# Designing a nanobody against a Nitrosocosmicus universal stress protein

A tyrosine on one of the target's helices offers its ring to all three binding loops of a nanobody, CDR1, CDR2 and CDR3. The target is a universal stress protein family member from Nitrosocosmicus. Every structure and binding outcome here is computed, and none has been measured.

Target sequence: MDLRVILVPYDSSYFSENALEYAVYLAKVIFLGDPKKRIIKVIMLHVIQEIPLTKTLLGKMKINRKNKNLSLNEHADSIYQETKTLMQKDMDEKKKTYKSIDGIKIESRILYGDPANQIIDYSNSYRVDLIVMGSNGLQGLAKFKGLGSVSRKVSEAVSRPMTIIR

Starting nanobody: QVQLVESGGGLVQAGGSLRLSCAASGSNFSNYIFGWYRQAPGKERELVAAIINKGDILYYADSVKGRFTISRDNAKNTVYLQMNSLKPEDTAVYYCAAVNMRRPGGYWGQGTQVTVSS

Predicted complex (target, then binder):
Amino acid sequence: MDLRVILVPYDSSYFSENALEYAVYLAKVIFLGDPKKRIIKVIMLHVIQEIPLTKTLLGKMKINRKNKNLSLNEHADSIYQETKTLMQKDMDEKKKTYKSIDGIKIESRILYGDPANQIIDYSNSYRVDLIVMGSNGLQGLAKFKGLGSVSRKVSEAVSRPMTIIR
Amino acid sequence: QVQLVESGGGLVQAGGSLRLSCAASGSNFSNYIFGWYRQAPGKERELVAAIINKGDILYYADSVKGRFTISRDNAKNTVYLQMNSLKPEDTAVYYCAAVNMRRPGGYWGQGTQVTVSS
Repeated sequence: MDLRVILVPYDSSYFSENALEYAVYLAKVIFLGDPKKRIIKVIMLHVIQEIPLTKTLLGKMKINRKNKNLSLNEHADSIYQETKTLMQKDMDEKKKTYKSIDGIKIESRILYGDPANQIIDYSNSYRVDLIVMGSNGLQGLAKFKGLGSVSRKVSEAVSRPMTIIR
Repeated sequence: QVQLVESGGGLVQAGGSLRLSCAASGSNFSNYIFGWYRQAPGKERELVAAIINKGDILYYADSVKGRFTISRDNAKNTVYLQMNSLKPEDTAVYYCAAVNMRRPGGYWGQGTQVTVSS
């Protein structure tokens, strides 16, 4: 298989950082051996998981009285926008650590929705050649459980080659 | 600064085994990925297997999975390719290469010939 596009689901956890490092190392050895010296794209993909907000959850949040007219959707949009901004900053900083490596182009994408479904759909739509994914996400650092639910669901359903990094 | 010397190539009958060695000398190798590549006559060079500094396997080509094993002896600064169940299609010049994890570029050995007769 001619590896040109590697997808790395990314959430800033230790597991996803190791997966990104693995993808970069694999790209380097493929680039070294390619007589045509073709660029390999590494895509960092973060999915902001949508969380249903309820009146009960919003009632437990301390809300300024000036903001009491905000709808449930307006509160959710504010949370998602802040999350996107922080995650984009983190991914931009991480990309800078690899800027000096020739032959590799690292790009970032942020999507919203169910993480497993979005990863599967993206990999098919963008003709991804390999998915390199951590075994767990941020919750895995706090709990020593087996394979995380996102990586399990992706591995069971995706039609693209996949490597899981522990 | 980095020098790679391959050995262990030769002529072998189909179904046989060979063990290639890649002795590395020069600077610190803790920051290097090692790979075995091969080039058959009239074909492009291809990556066969790769290993990182702590012995974790990075890659095997589908054509060699289950037959070839890459390994690393850090005490000897040597990388090995154990080739079992050899086929005539494995006939090629085998090259060892080293790639720095943090910097561009890489180093190549001169290659060792492997010939598998039918």

Numbering runs sequentially along each chain, without antibody conventions. The tyrosine is target Y25, in a helical stretch that includes Y22, L26, K28, V29, L32 and G33. Target loops add P35 and D102. Binder CDR2 lies against the Y22 end of this stretch, CDR3 meets Y25, K28 and L32, and the framework covers V29 through P35.

All mutations are in the binder. Each mutant is made from and compared with the reference, the best design so far, which changes only where stated.

## Y59N+P104D

True or false: with Y59N+P104D, the binder is predicted to bind less well than the reference.

Result: True, far less well. In the reference, CDR2's Y59 rests on target L26 and CDR3's P104 on target D102. The mutant has no reliable pose. Asparagine offers leucine little nonpolar surface, and the new aspartate may repel target D102, but the two effects cannot be separated.

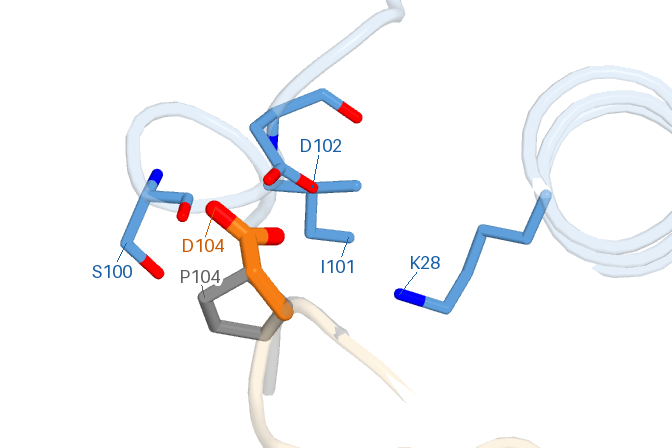
P104D overlaid on the earlier pose near target K28, S100, I101 and D102, with the old side chain gray, the new one orange and target residues blue. Dashes in these pictures mark polar contacts in a single prediction; a bond that most other predictions lack is treated as absent in the text.

## L58F

What is your verdict on L58F: a help, a hindrance, or neither for predicted binding?

Result: A large hindrance. L58, in CDR2, nestles among target Y22, Y25, L26 and V29, and its backbone hydrogen-bonds to Y22. With phenylalanine, no dependable pose emerges. The ring is also hydrophobic, so shape is the likelier problem.

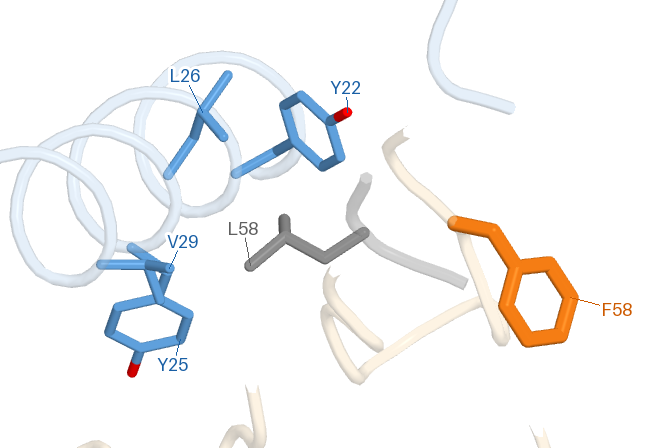
L58F beside target Y22, Y25, L26 and V29.

## L58W+Y59M

Does L58W+Y59M bring about stronger predicted binding than the reference has?

Result: No, predicted binding weakens sharply. Both CDR2 residues originally touch target L26, and the mutant cannot be placed with confidence. Tryptophan may crowd leucine's niche, although losing the ring of Y59 could also contribute.

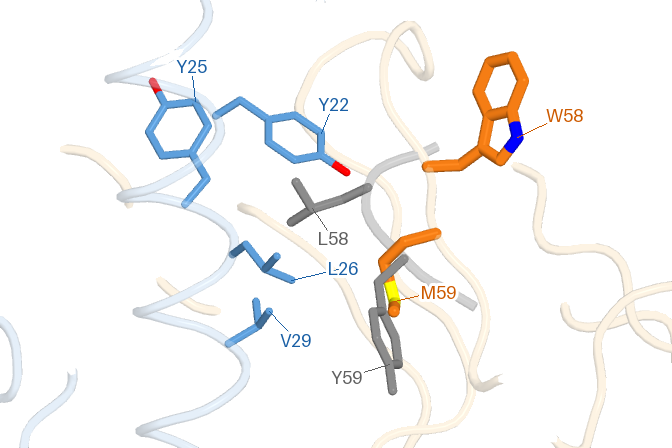
L58W+Y59M overlaid on the earlier pose, with target Y22, Y25, L26 and V29.

## P104S

Relative to the reference, would P104S be expected to raise or lower binding?

Result: Raise it, most likely. Proline simply leans on target D102. Serine keeps that contact and adds hydrogen bonds to the D102 side chain and the backbone of target S100 and D102. A small hydroxyl seems well suited to this polar loop. P104S is carried forward as the reference.

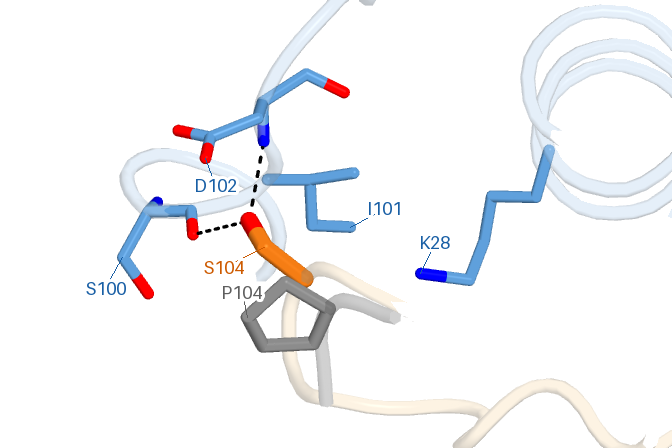
P104S near target K28, S100, I101 and D102.

## V99Y

True or false: V99Y leaves the binder with weaker predicted binding than the reference.

Result: True, much weaker. V99, in CDR3, sits against target K28 and L32, whereas the tyrosine mutant finds no convincing pose. A space that suits compact valine probably cannot hold a phenol ring.

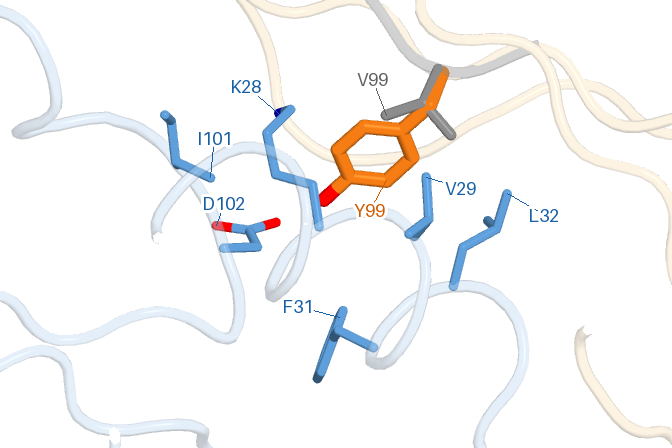
V99Y overlaid on the earlier pose near target K28, V29, F31 and L32.

## V99I

How would you judge V99I: help, hindrance, or neither for predicted binding?

Result: A hindrance. Isoleucine keeps valine's contact with target L32 but loses K28. Binder E44 gains a salt bridge to target K36, yet the mutant still falls behind. Even one extra carbon appears to disturb the fit.

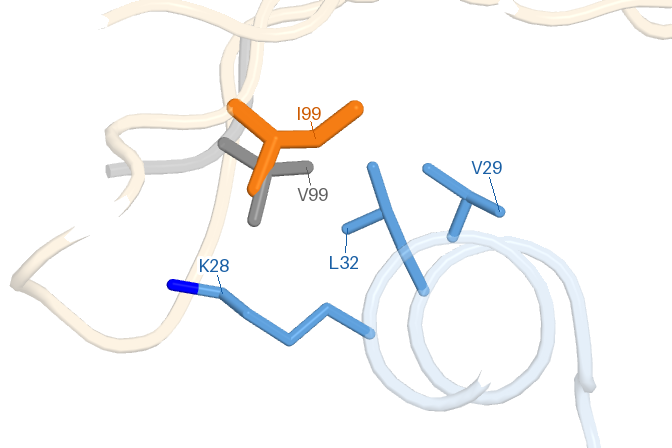
V99I with target K28, V29 and L32.

## L58D

Is L58D predicted to produce stronger binding than the reference?

Result: No, modelled binding drops steeply. Leucine's packing among target Y22, Y25, L26 and V29 gives way to an uncertain pose. Burying a carboxylate in such nonpolar surroundings would cost it favorable contacts with water.

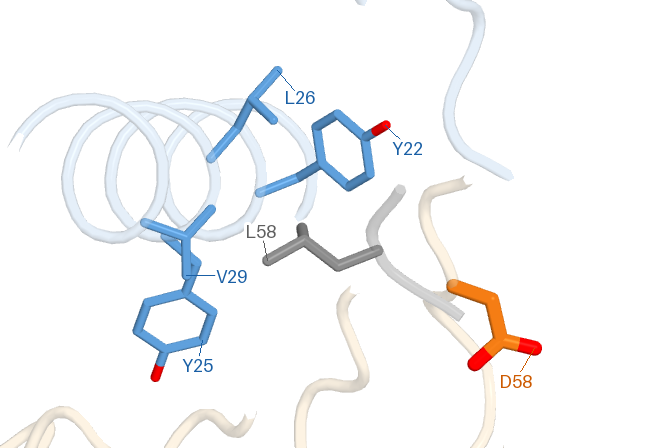
L58D overlaid on the earlier pose among target Y22, Y25, L26 and V29.

## K54R

Would you expect K54R to raise or lower binding relative to the reference?

Result: Neither; predicted binding is about unchanged. This CDR2 lysine has no consistent target contact, and arginine only grazes target E21. Opposite charges probably gain little from so glancing an encounter. K54 stays.

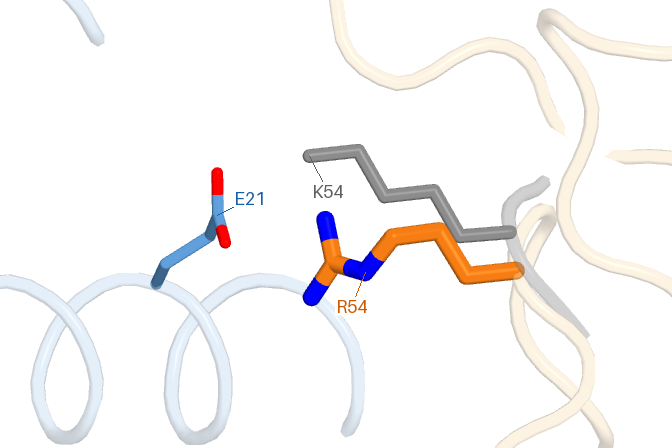
K54R near target E21.

## I52D+I57H

True or false: with I52D+I57H, predicted binding falls short of the reference.

Result: True, far short. In CDR2, I52 only brushes target Y25 and I57 has no lasting target contact, yet the mutant lacks a trustworthy pose. The contacts do not explain this, and neither mutation can be singled out.

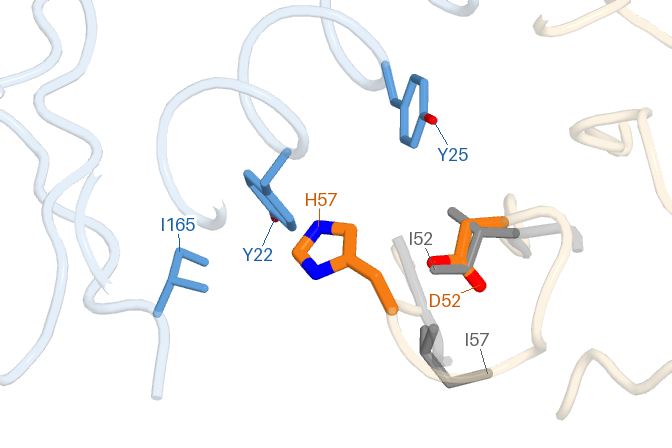
I52D+I57H overlaid on the earlier pose, with target Y22, Y25 and I165.

## L58M+G105T

Your verdict on L58M+G105T: does it help predicted binding, hinder it, or neither?

Result: It hinders greatly. L58 packs into the target helix, while CDR3's G105 makes no regular contact. The mutant's placement is unreliable. Flexible methionine may fill leucine's space poorly, or threonine may restrict a bend that glycine allows.

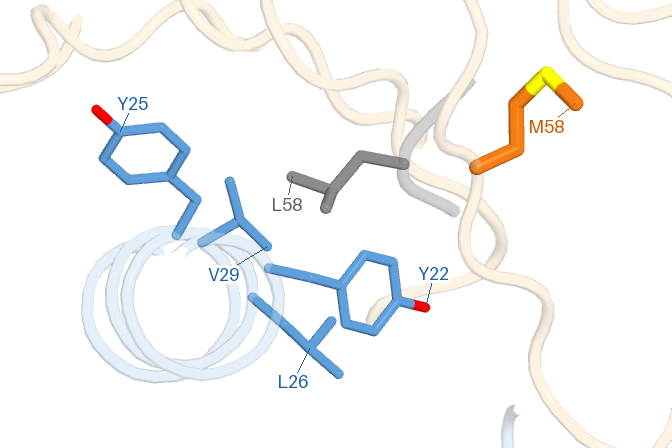
L58M beside target Y22, Y25, L26 and V29.

## M101L

Does M101L strengthen predicted binding over the reference?

Result: No, predicted binding weakens. Both methionine and leucine at this CDR3 position lie against target Y25, so the contacts alone do not show why. Perhaps the unbranched, sulfur-containing chain follows the ring more closely.

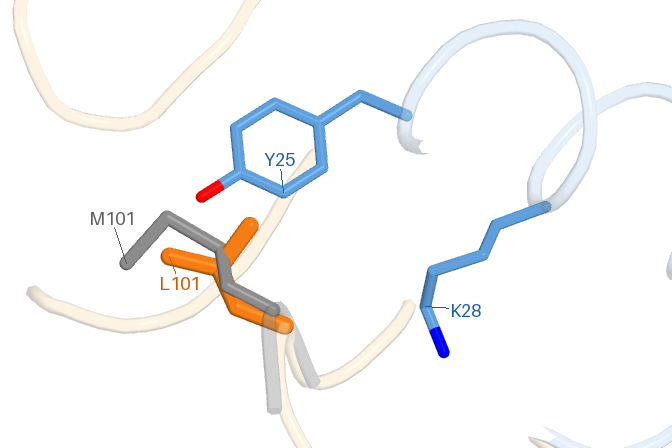
M101L with target Y25 and K28.

## L58I+R103S

Compared with the reference, should L58I+R103S raise or lower expected binding?

Result: Lower it, most likely by a lot. Isoleucine only skims target Y22, giving up leucine's packing and backbone hydrogen bond. In CDR3, serine preserves arginine's backbone bond to target K28, and binder E44 gains a salt bridge to target K36. The lost contacts point toward position 58, though R103S is not tested alone.

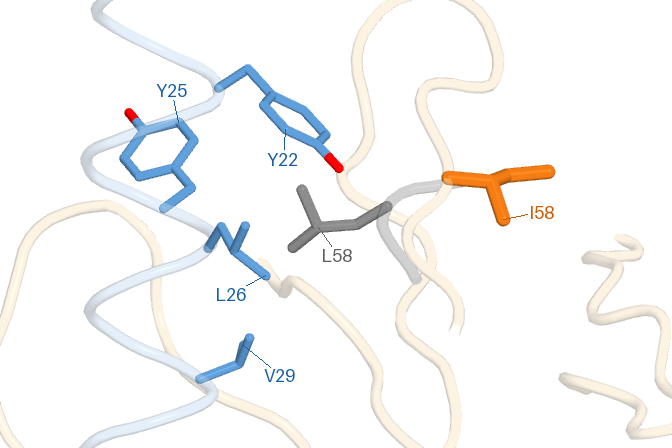
L58I beside target Y22, Y25, L26 and V29.

## S104G

True or false: S104G makes the binder a poorer predicted partner than the reference.

Result: True, far poorer. Glycine removes the hydroxyl that reaches target S100 and D102, and the pose becomes uncertain. It also lacks the original proline's bulk and stiffness, so CDR3 may be left both unanchored and floppy.

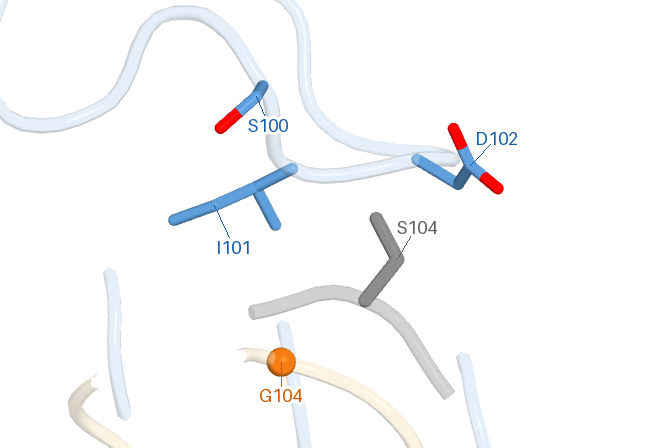
S104G overlaid on the earlier pose near target S100, I101 and D102.

## V99Y+S104G

Is V99Y+S104G a help, a hindrance, or neither for predicted binding?

Result: A severe hindrance. The pair alters the valine against target K28 and L32 and the serine bonded to the target loop, leaving no credible pose. Each mutation is very damaging alone, and any room freed by glycine does not appear to rescue tyrosine.

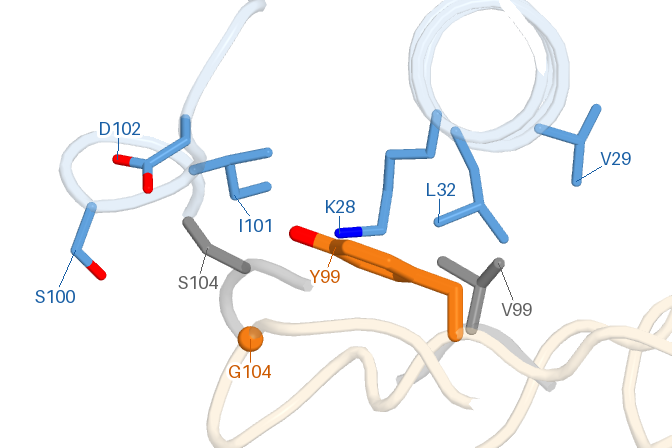
V99Y+S104G overlaid on the earlier pose, with target K28, V29, L32, S100 and D102.

## I52D+N100P

Does I52D+N100P lead to stronger predicted binding than the reference?

Result: Yes, stronger binding is predicted. D52 brushes target Y25 as isoleucine did, and P100 keeps asparagine's backbone hydrogen bond to target K28. Binder L58 even loses contact with target L26 and V29, so the contacts do not explain the gain.

Proline may stiffen CDR3 in a useful shape, but neither mutation is isolated. Since I52D is acceptable here, the earlier I52D+I57H loss may stem from histidine or from that combination. I52D+N100P joins P104S in the new reference.

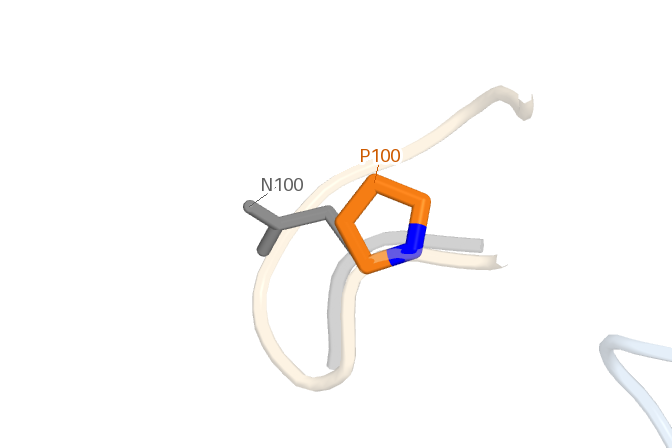
N100P, with no target residue close enough to be drawn.

## L58F with I52D+N100P in place

Relative to this reference, would L58F be expected to raise or lower binding?

Result: Lower it sharply, most likely. L58 now packs only against target Y22 and Y25, keeping its backbone bond to Y22. Phenylalanine again yields no reliable pose, suggesting that fewer contacts do not mean room for a ring.

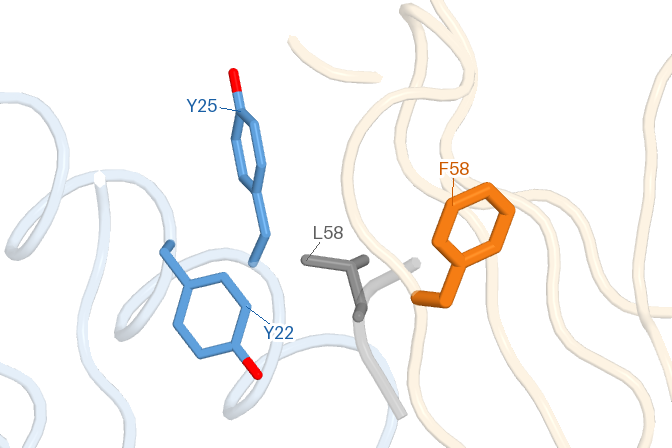
L58F overlaid on the earlier pose beside target Y22 and Y25.

## Y59F

True or false: with Y59F, the binder is predicted to bind less well than the reference.

Result: False; predicted binding is about the same. Y59 now touches target M1 and L26, and phenylalanine retains only L26. The hydroxyl and the M1 contact therefore seem dispensable. Y59 stays.

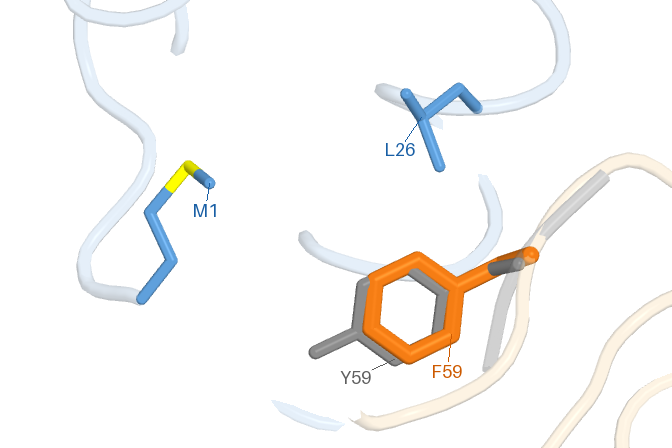
Y59F with target M1 and L26.

## L58P+M101L

What do you make of L58P+M101L: help, hindrance, or neither for predicted binding?

Result: A major hindrance. Proline, which has no backbone NH, loses leucine's bond to target Y22 and only grazes Y25. L101 shifts from target Y25 to E21 and makes a backbone bond to K28.

Binder A50 and D52 gain contacts with target Y25, and binder I57 with Y22, while binder W108 leaves target G33. This looks like a shifted, poorer fit. M101L is unfavorable alone in an earlier reference, so both mutations may contribute.

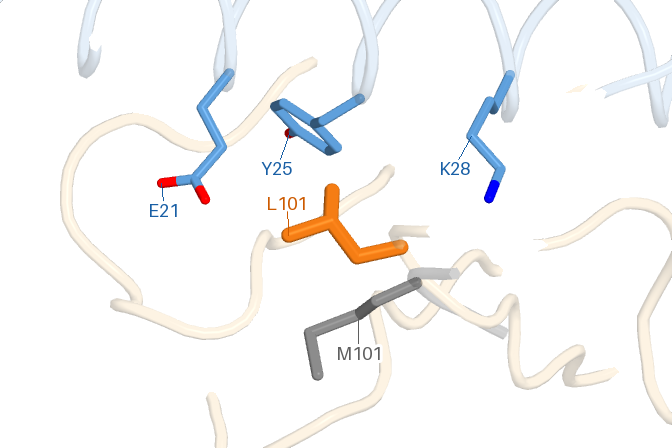
M101L with target E21, Y25 and K28.

## The best design and what this target wants

The best design carries I52D+N100P+P104S. It is predicted to bind far better than the start, with a confidently modelled interface.

Final nanobody: QVQLVESGGGLVQAGGSLRLSCAASGSNFSNYIFGWYRQAPGKERELVAAIDNKGDILYYADSVKGRFTISRDNAKNTVYLQMNSLKPEDTAVYYCAAVPMRRSGGYWGQGTQVTVSS

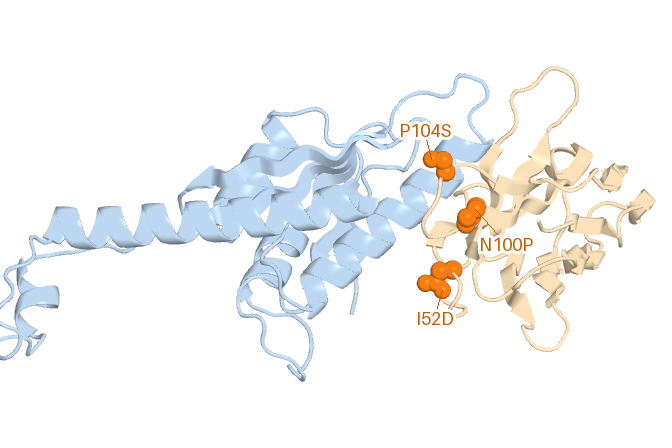
The final complex, with the target pale blue, the binder pale orange and side chains that differ from the start as orange spheres.

Along the target helix, the predictions favor closely fitted nonpolar side chains. Keep binder L58 against target Y22 and Y25, since every mutant replacing it fares far worse. Valine is preferred at binder 99 beside target K28, and methionine at binder 101 on target Y25. Either tyrosine or phenylalanine serves at binder 59, over target L26.

The favored polar contacts are a serine at binder 104, bonded to the backbone of target S100 and D102, and backbone bonds from binder 100 and 103 to target K28. D52 and P100 are supported as a pair. The unmutated framework completes the interface: binder Y37, L47 and W108 cover target V29, L32 and G33, and binder E44 pairs with target K36.

The predictions argue against a ring or negative charge at binder 58, extra bulk at 99 and glycine at 104, while arginine at 54 offers no evident gain.